Side-chain changes in a minibinder against a PTS EIIB protein

The target is a PTS EIIB type-2 domain-containing protein from Lacticaseibacillus.

Target sequence: MQILTVCGAGVGTSLMEKMFAEQILSAAGINATVDNADITSATPDDYDIVLTTSTFADMLPASSATIIVQDNIMDRNALQTKLLAAVATVED

Starting minibinder sequence: SFKKKIKKIAKKAKKLLKKIKKKGKLSKKEAEEKLDIVEEKADEVYEEYSEEGMSEDLALQEFLGDLFDLVADYDPKELFNIIMDVLN

Folding the sequences together gives this model.
Amino acid sequence: MQILTVCGAGVGTSLMEKMFAEQILSAAGINATVDNADITSATPDDYDIVLTTSTFADMLPASSATIIVQDNIMDRNALQTKLLAAVATVED
Amino acid sequence: SFKKKIKKIAKKAKKLLKKIKKKGKLSKKEAEEKLDIVEEKADEVYEEYSEEGMSEDLALQEFLGDLFDLVADYDPKELFNIIMDVLN
């Protein structure tokens, strides 16, 4: 399972969200690869799930990836709920 | 408090940068520049929080994103652990 984070103009915010996602997946026992990218280098077609914000969601190329929109990345409980639901959907 | 939380993260982030310098992964000049950036960003985000009514979560997101930019090529995992300890 391949997951991409695109949630800021710079690398730092996307890297932080990648690390939050990795912690959530590890705690749930889910084996997934999480990459981070800026909006100009994002390739959502290479991924099963894309974590992004409302600003960047409209800028992403069309893809079959499941898109999670989360504007407040510090809300880790909301991220956990959305991420685990998306994983369950993709694995089905 | 938010100011106390920012100060604590900034202090620990500076300690991490000094540790990276001691391991020879940053020059003295590079480390001093990054240490100054940590202080500058901490002051800026507190001013935005207090003066512009920015939420605590958005202010933290901005500050922490800037800190991850500083350590992305070195030890982002250690910074993540620092942040988790402070936020929990």

All structures and effects on binding described here are computed, and none has been measured.

The first design gives the binder leucine in place of Asp57, methionine in place of Gln61 and histidine in place of Gly65, all in helix 3. Predicted affinity falls relative to the starting sequence, which remains the reference until a design improves on it. Leu57 and Met61 still touch the target but lose hydrogen bonds to its Asn72 and Ile73 backbone, respectively. New hydrogen bonds from His65 to target Ala9 and Thr13 apparently do not compensate.

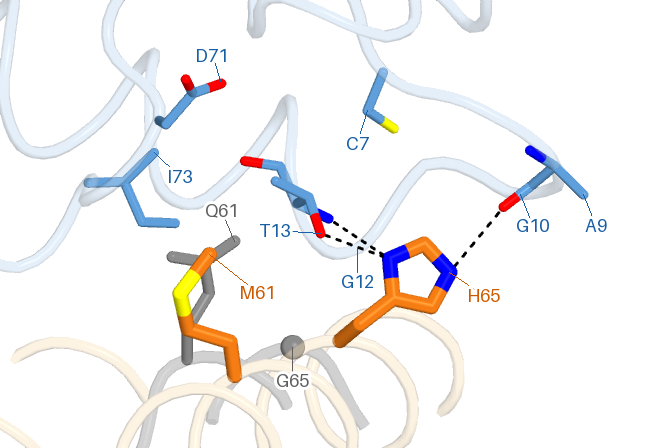
Histidine in place of Gly65 and methionine in place of Gln61 near target Ala9, Thr13 and Ile73, with old side chains gray, new ones orange and target residues blue. Here and below, any dashes link polar atoms that lie close in one sampled model; some don't hold up in repeat predictions, and the text doesn't count them.

With asparagine in place of Asp69 in helix 3, and leucine in place of Lys77 and aspartate in place of Met84 in helix 4, the design is a poorer predicted binder. The first two changes preserve their contacts. Asp84 trades methionine's packing against target Phe20 and Arg76 for a salt bridge to that arginine, suggesting that nonpolar contact is worth more here than a charge pair.

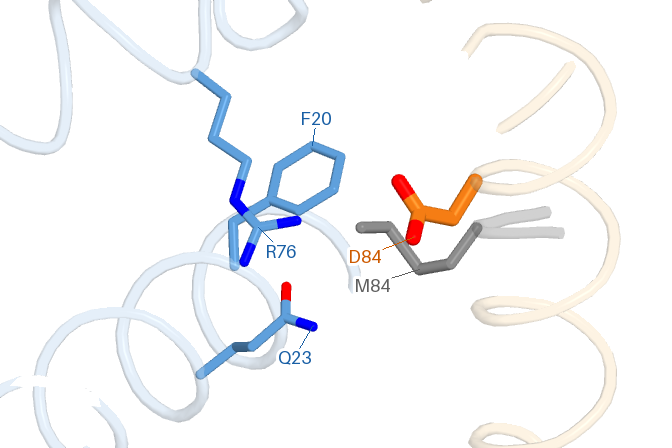
Aspartate in place of Met84, beside target Phe20, Gln23 and Arg76.

The next design has asparagine in place of Gln61, arginine in place of Leu64 and, in helix 4, arginine in place of Pro76. Predicted affinity falls sharply, and no reliable bound arrangement emerges. In the reference, Leu64 lies against target Met16 and Met74, and Pro76 against target Leu15. Long, charged side chains probably suit these nonpolar surfaces badly.

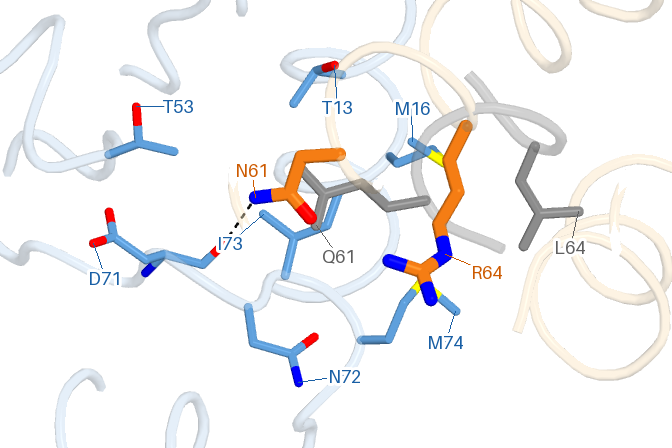
Asparagine in place of Gln61 and arginine in place of Leu64, with target Met16, Ile73 and Met74.

Leucine in place of Lys3, lysine in place of Glu48, tyrosine in place of Leu58 and methionine in place of Leu60 together make a better predicted binder. Binder positions 3 and 48, in helices 1 and 2, have no lasting contact with the target. In helix 3, Tyr58 reaches target Asp71 and Asn72, which leucine did not engage, and Met60 keeps the contact with target Met74. Binder Gln61 also gains that methionine, while Met84 loses target Arg76. The tyrosine ring's coverage of the target loop is a plausible cause, although it is not tested alone. All four changes enter the reference.

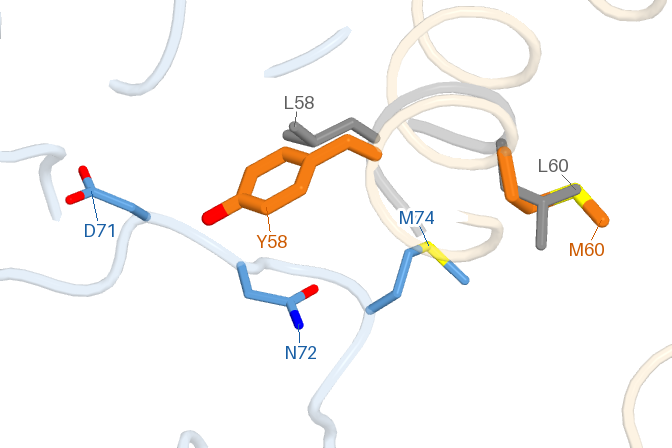
Tyrosine in place of Leu58 and methionine in place of Leu60, with target Asp71, Asn72 and Met74.

Helix 3 next receives proline in place of Gln61, proline in place of Leu64 and glutamate in place of Asp69. This is a much poorer predicted binder, whose position on the target is uncertain. Proline cannot donate a backbone hydrogen bond, so it may distort the helix just where it meets target Met16, Ile73 and Met74.

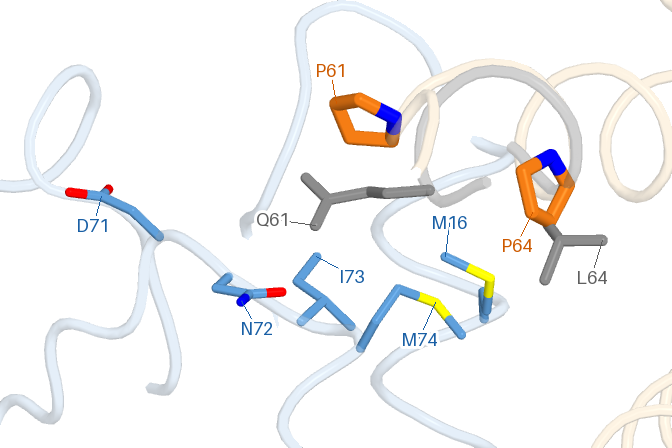
Prolines in place of Gln61 and Leu64, laid onto the reference pose beside target Met16, Ile73 and Met74.

Valine in place of Ile83, in helix 4, leaves predicted affinity about level. Neither side chain touches the target consistently, so the missing methyl group seems to matter little. The reference keeps isoleucine.

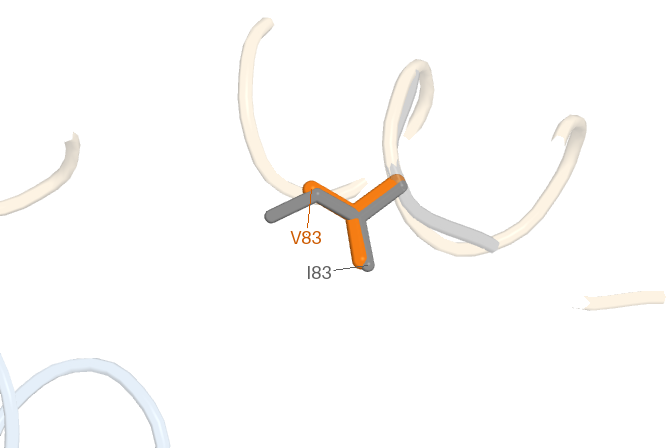
Valine in place of Ile83, with no target residue near enough to draw.

When the binder carries valine in place of Leu64, serine in place of Ala72 and tyrosine in place of Phe80, predicted affinity falls steeply. The complex is too uncertain to assign new contacts. Valine may be too short to reach target Met16 and Met74, and tyrosine adds a hydroxyl where Phe80 meets target Met19, Phe20 and Gln23. Ala72 only grazes target Leu15 in the reference.

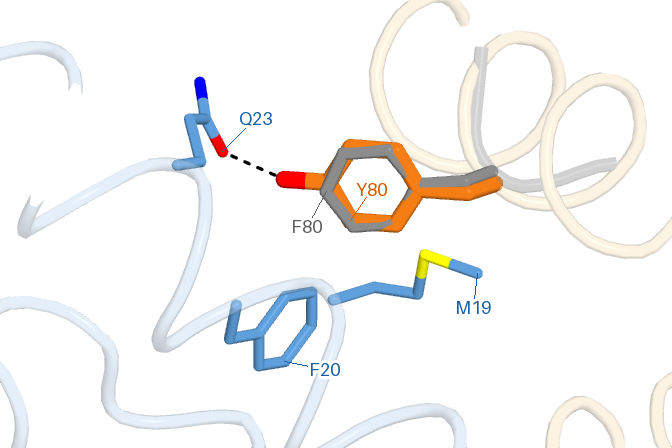
Tyrosine in place of Phe80, beside target Met19, Phe20 and Gln23.

Glutamate in place of Asp57, leucine in place of Met60 and asparagine in place of Gln61 give a far poorer predicted binder, with no well-defined docking. Leucine already served at position 60 in the starting binder, which points toward the polar changes. Each keeps its functional group but alters its reach, and the hydrogen bonds to target Asn72 and Ile73 may depend on that length.

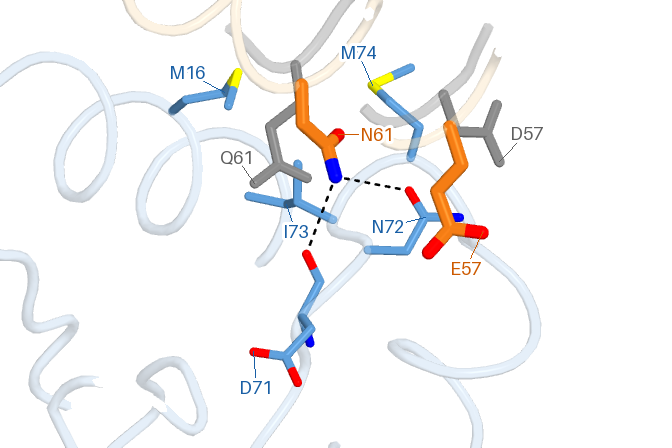
Asparagine in place of Gln61 and glutamate in place of Asp57, with target Asn72, Ile73 and Met74.

The following design has only aspartate in place of Phe68, in helix 3. Predicted affinity falls greatly, and the binder can no longer be placed reliably. The phenylalanine ring covers target Gly12, Leu15, Met16 and Met19. A small carboxylate probably fails to fill that hydrophobic patch and is costly to withdraw from water.

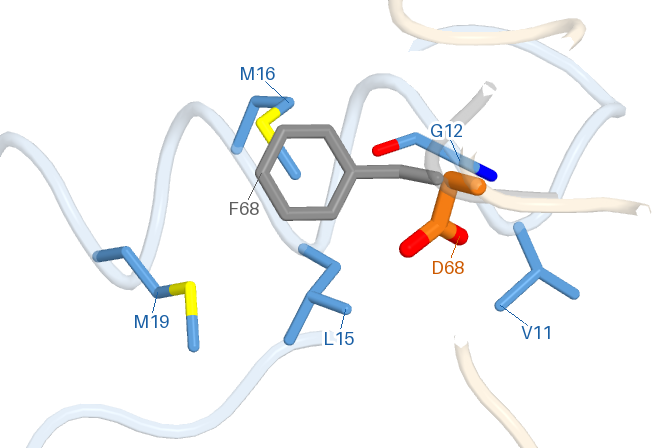
Aspartate in place of Phe68, among target Gly12, Leu15, Met16 and Met19.

A design with glutamine in place of Ala72, leucine in place of Phe80 and lysine in place of Met84 is a much poorer predicted binder. It yields no dependable complex. Lys84 would bring a positive charge to methionine's site on target Phe20, near target Arg76, which may be unfavorable, but the changes cannot be separated.

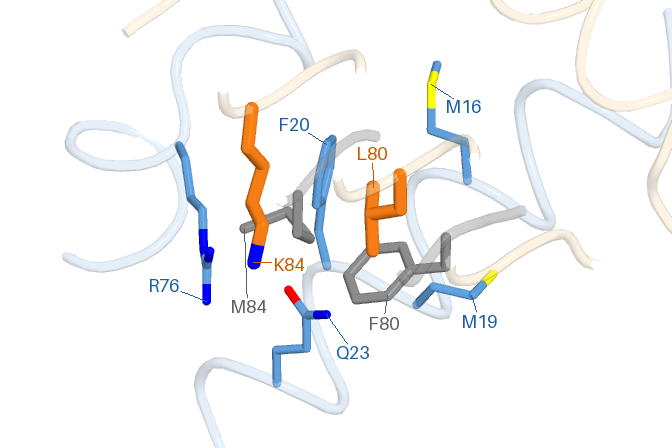
Leucine in place of Phe80 and lysine in place of Met84, with target Met19, Phe20 and Arg76.

With tyrosine in place of Asp69, glutamine in place of Met84 and isoleucine in place of Leu87, predicted affinity falls by a wide margin. Tyr69 loses aspartate's hydrogen bond to the backbone of target Gly12 and only brushes that region. Gln84 exchanges packing against target Phe20 for a hydrogen bond to target Gln23, while Ile87 stays peripheral. Binder Asn88 also loses its hydrogen bond to target Arg76, so several losses probably add up.

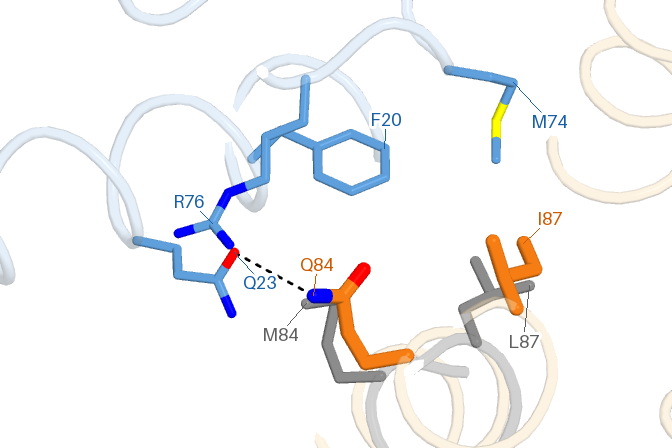
Glutamine in place of Met84 and isoleucine in place of Leu87, with target Phe20, Gln23, Met74 and Arg76.

Another design combines lysine in place of Asp36, glutamate in place of Tyr74 and serine in place of Phe80. Predicted affinity rises, and all three changes pass into the reference. Binder positions 36 and 74, in helices 2 and 3, make no persistent target contact. Ser80 keeps target Met19 but gives up target Phe20 and Gln23.

Its neighbors in helix 4 now cover that surface: Ile83 meets target Met19, Met84 spans target Met19, Phe20 and Gln23, and Leu87 rests on target Phe20 and Met74. Binder Gln61 gains target Met16, and Asp69 adds a hydrogen bond to the backbone of target Val11. In exchange, Gln61 and Leu64 leave target Met74, and Lys77 leaves target Met19. Removing the bulky ring may let the helices settle differently, though the other changes could also contribute.

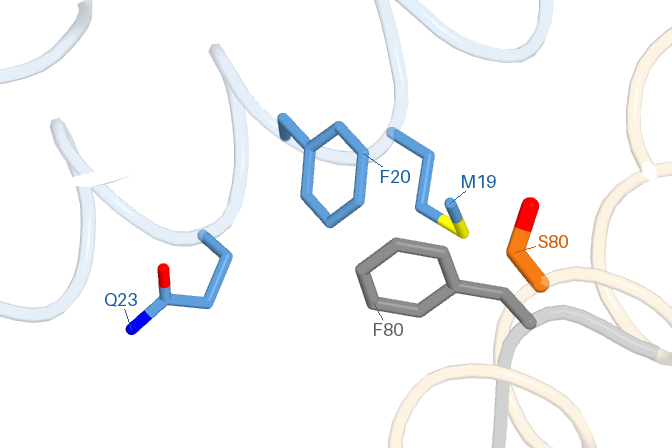
Serine in place of Phe80, beside target Met19, Phe20 and Gln23.

Serine in place of Asp57, lysine in place of Tyr58, isoleucine in place of Gln61 and threonine in place of Met84 produce a far poorer predicted binder. Its bound position is unresolved. In the reference, Gln61 hydrogen-bonds to the backbone of target Asp71 and Ile73, which an isoleucine side chain cannot do. The other changes probably weaken packing around target Asn72 and Phe20.

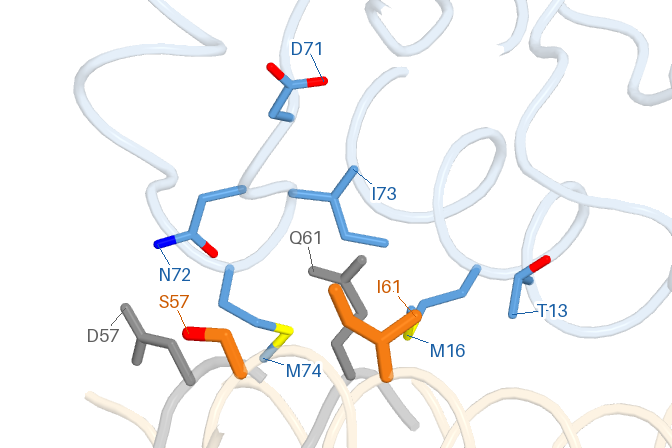
Isoleucine in place of Gln61 and serine in place of Asp57, with target Met16, Asp71, Asn72 and Ile73.

Next come threonine in place of Asp57, asparagine in place of Gly65 and phenylalanine in place of Leu87. Predicted affinity falls sharply, without a trustworthy model of the complex. Threonine may miss the hydrogen bond to target Asn72. Asn65 could crowd target Gly12 and Thr13, as could Phe87 the space beside target Phe20 and Met74.

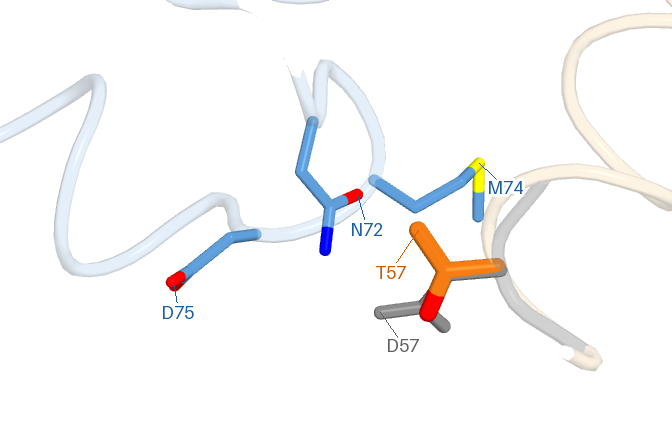
Threonine in place of Asp57, laid onto the reference pose beside target Asn72, Met74 and Asp75.

The design with glutamine in place of Met60, valine in place of Ile83, tyrosine in place of Met84 and lysine in place of Leu87 is a much poorer predicted binder. It finds no convincing fit. The original side chains form a nonpolar face against target Met19, Phe20 and Met74, which an amide, a rigid phenol and a charge are unlikely to reproduce.

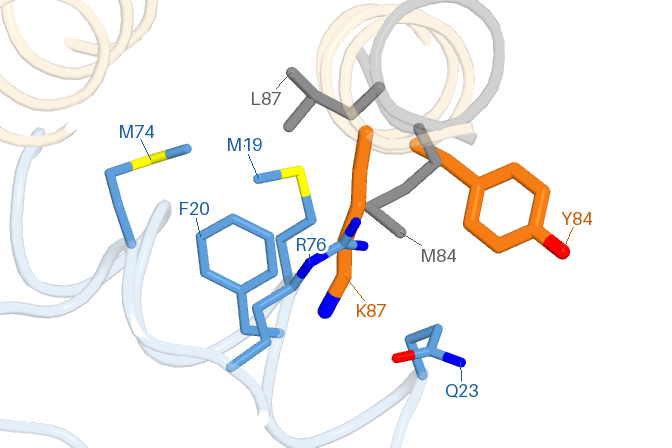
Tyrosine in place of Met84 and lysine in place of Leu87, laid onto the reference pose beside target Met19, Phe20 and Met74.

With leucine in place of Pro76 as the sole change, predicted affinity falls steeply. Leucine still touches target Leu15, but binder Gln61 and Asp69 lose their hydrogen bonds to the backbone of target Asp71 and Val11, respectively. These distant losses suggest that proline, at the start of helix 4, helps set the binder's shape or seating.

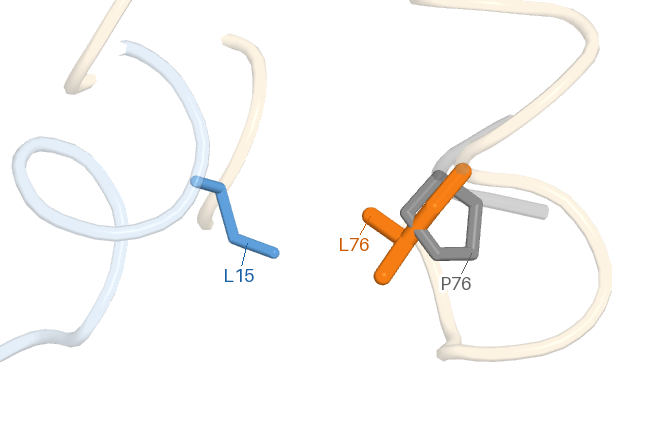
Leucine in place of Pro76, beside target Leu15.

Aspartate in place of Glu62, in helix 3, makes a better predicted binder and joins the reference. The side chain shortens and keeps its charge. Neither version engages the target steadily, so the contacts do not explain the gain.

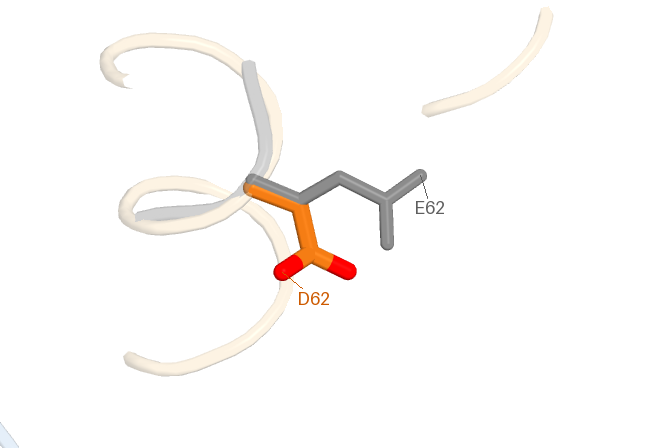
Aspartate in place of Glu62, with no target residue near enough to draw.

In helix 2, alanine in place of Val45 leaves predicted affinity essentially unchanged. Neither residue forms a stable part of the interface, and valine is retained.

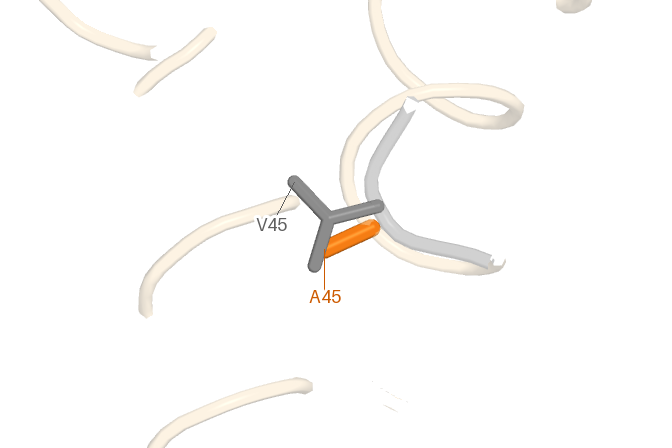
Alanine in place of Val45, with no target residue close enough to show.

Valine in place of Ile83, tried on the current reference, gives a comparable predicted binder. This position now touches target Met19, and the smaller branched side chain maintains that contact. The change is not carried forward.

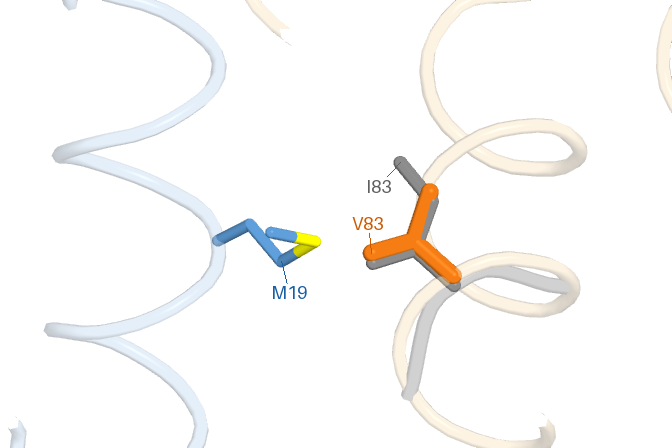
Valine in place of Ile83, beside target Met19.

The best design overall is the reference carrying Leu3, Lys36, Lys48, Tyr58, Met60, Asp62, Glu74 and Ser80. It is a far better predicted binder than the starting sequence, and its interface is modelled with confidence.

Final sequence: SFLKKIKKIAKKAKKLLKKIKKKGKLSKKEAEEKLKIVEEKADEVYEKYSEEGMSEDYAMQDFLGDLFDLVADEDPKELSNIIMDVLN

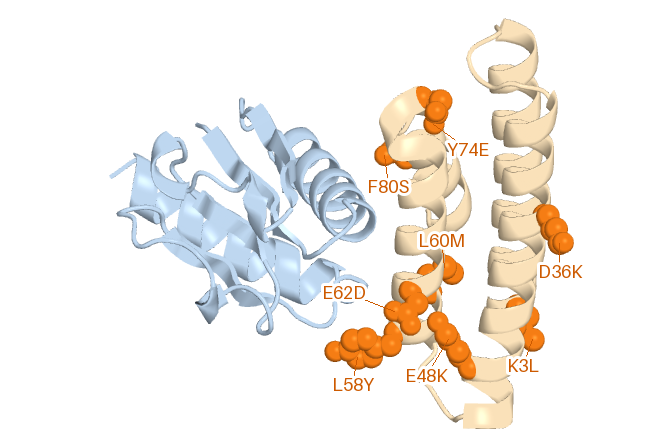
The whole final complex, with the target pale blue, the binder pale orange and side chains that differ from the start as orange spheres.

Against this target, the predictions favor a hydrophobic face on binder helices 3 and 4. Its best-supported members are the aromatic Phe68, over target Gly12, Leu15, Met16 and Met19, and the rigid Pro76, beside target Leu15. Binder Met60, Leu64, Ile83, Met84 and Leu87 extend the nonpolar cover across target Met16, Met19, Phe20 and Met74, with valine also tolerated at position 83. A small serine at binder position 80 and a tyrosine at 58 are favored too, each as part of a group of changes.

Around that face, the predictions favor polar side chains of suitable reach: Asp57 for target Asn72, Gln61 for the backbone of target Asp71 and Ile73, and Asp69 for the backbone of target Val11 and Gly12. At the edges of the final model, binder Lys77 forms a salt bridge with target Glu22, and Asn88 hydrogen-bonds to target Arg76. Single changes argue against aspartate at binder position 68 and leucine at 76. Combined changes argue, less directly, against charged or polar residues on the hydrophobic face, prolines within helix 3, and replacing Asp57, Gln61 or Met84, even when the new design gains a hydrogen bond or salt bridge.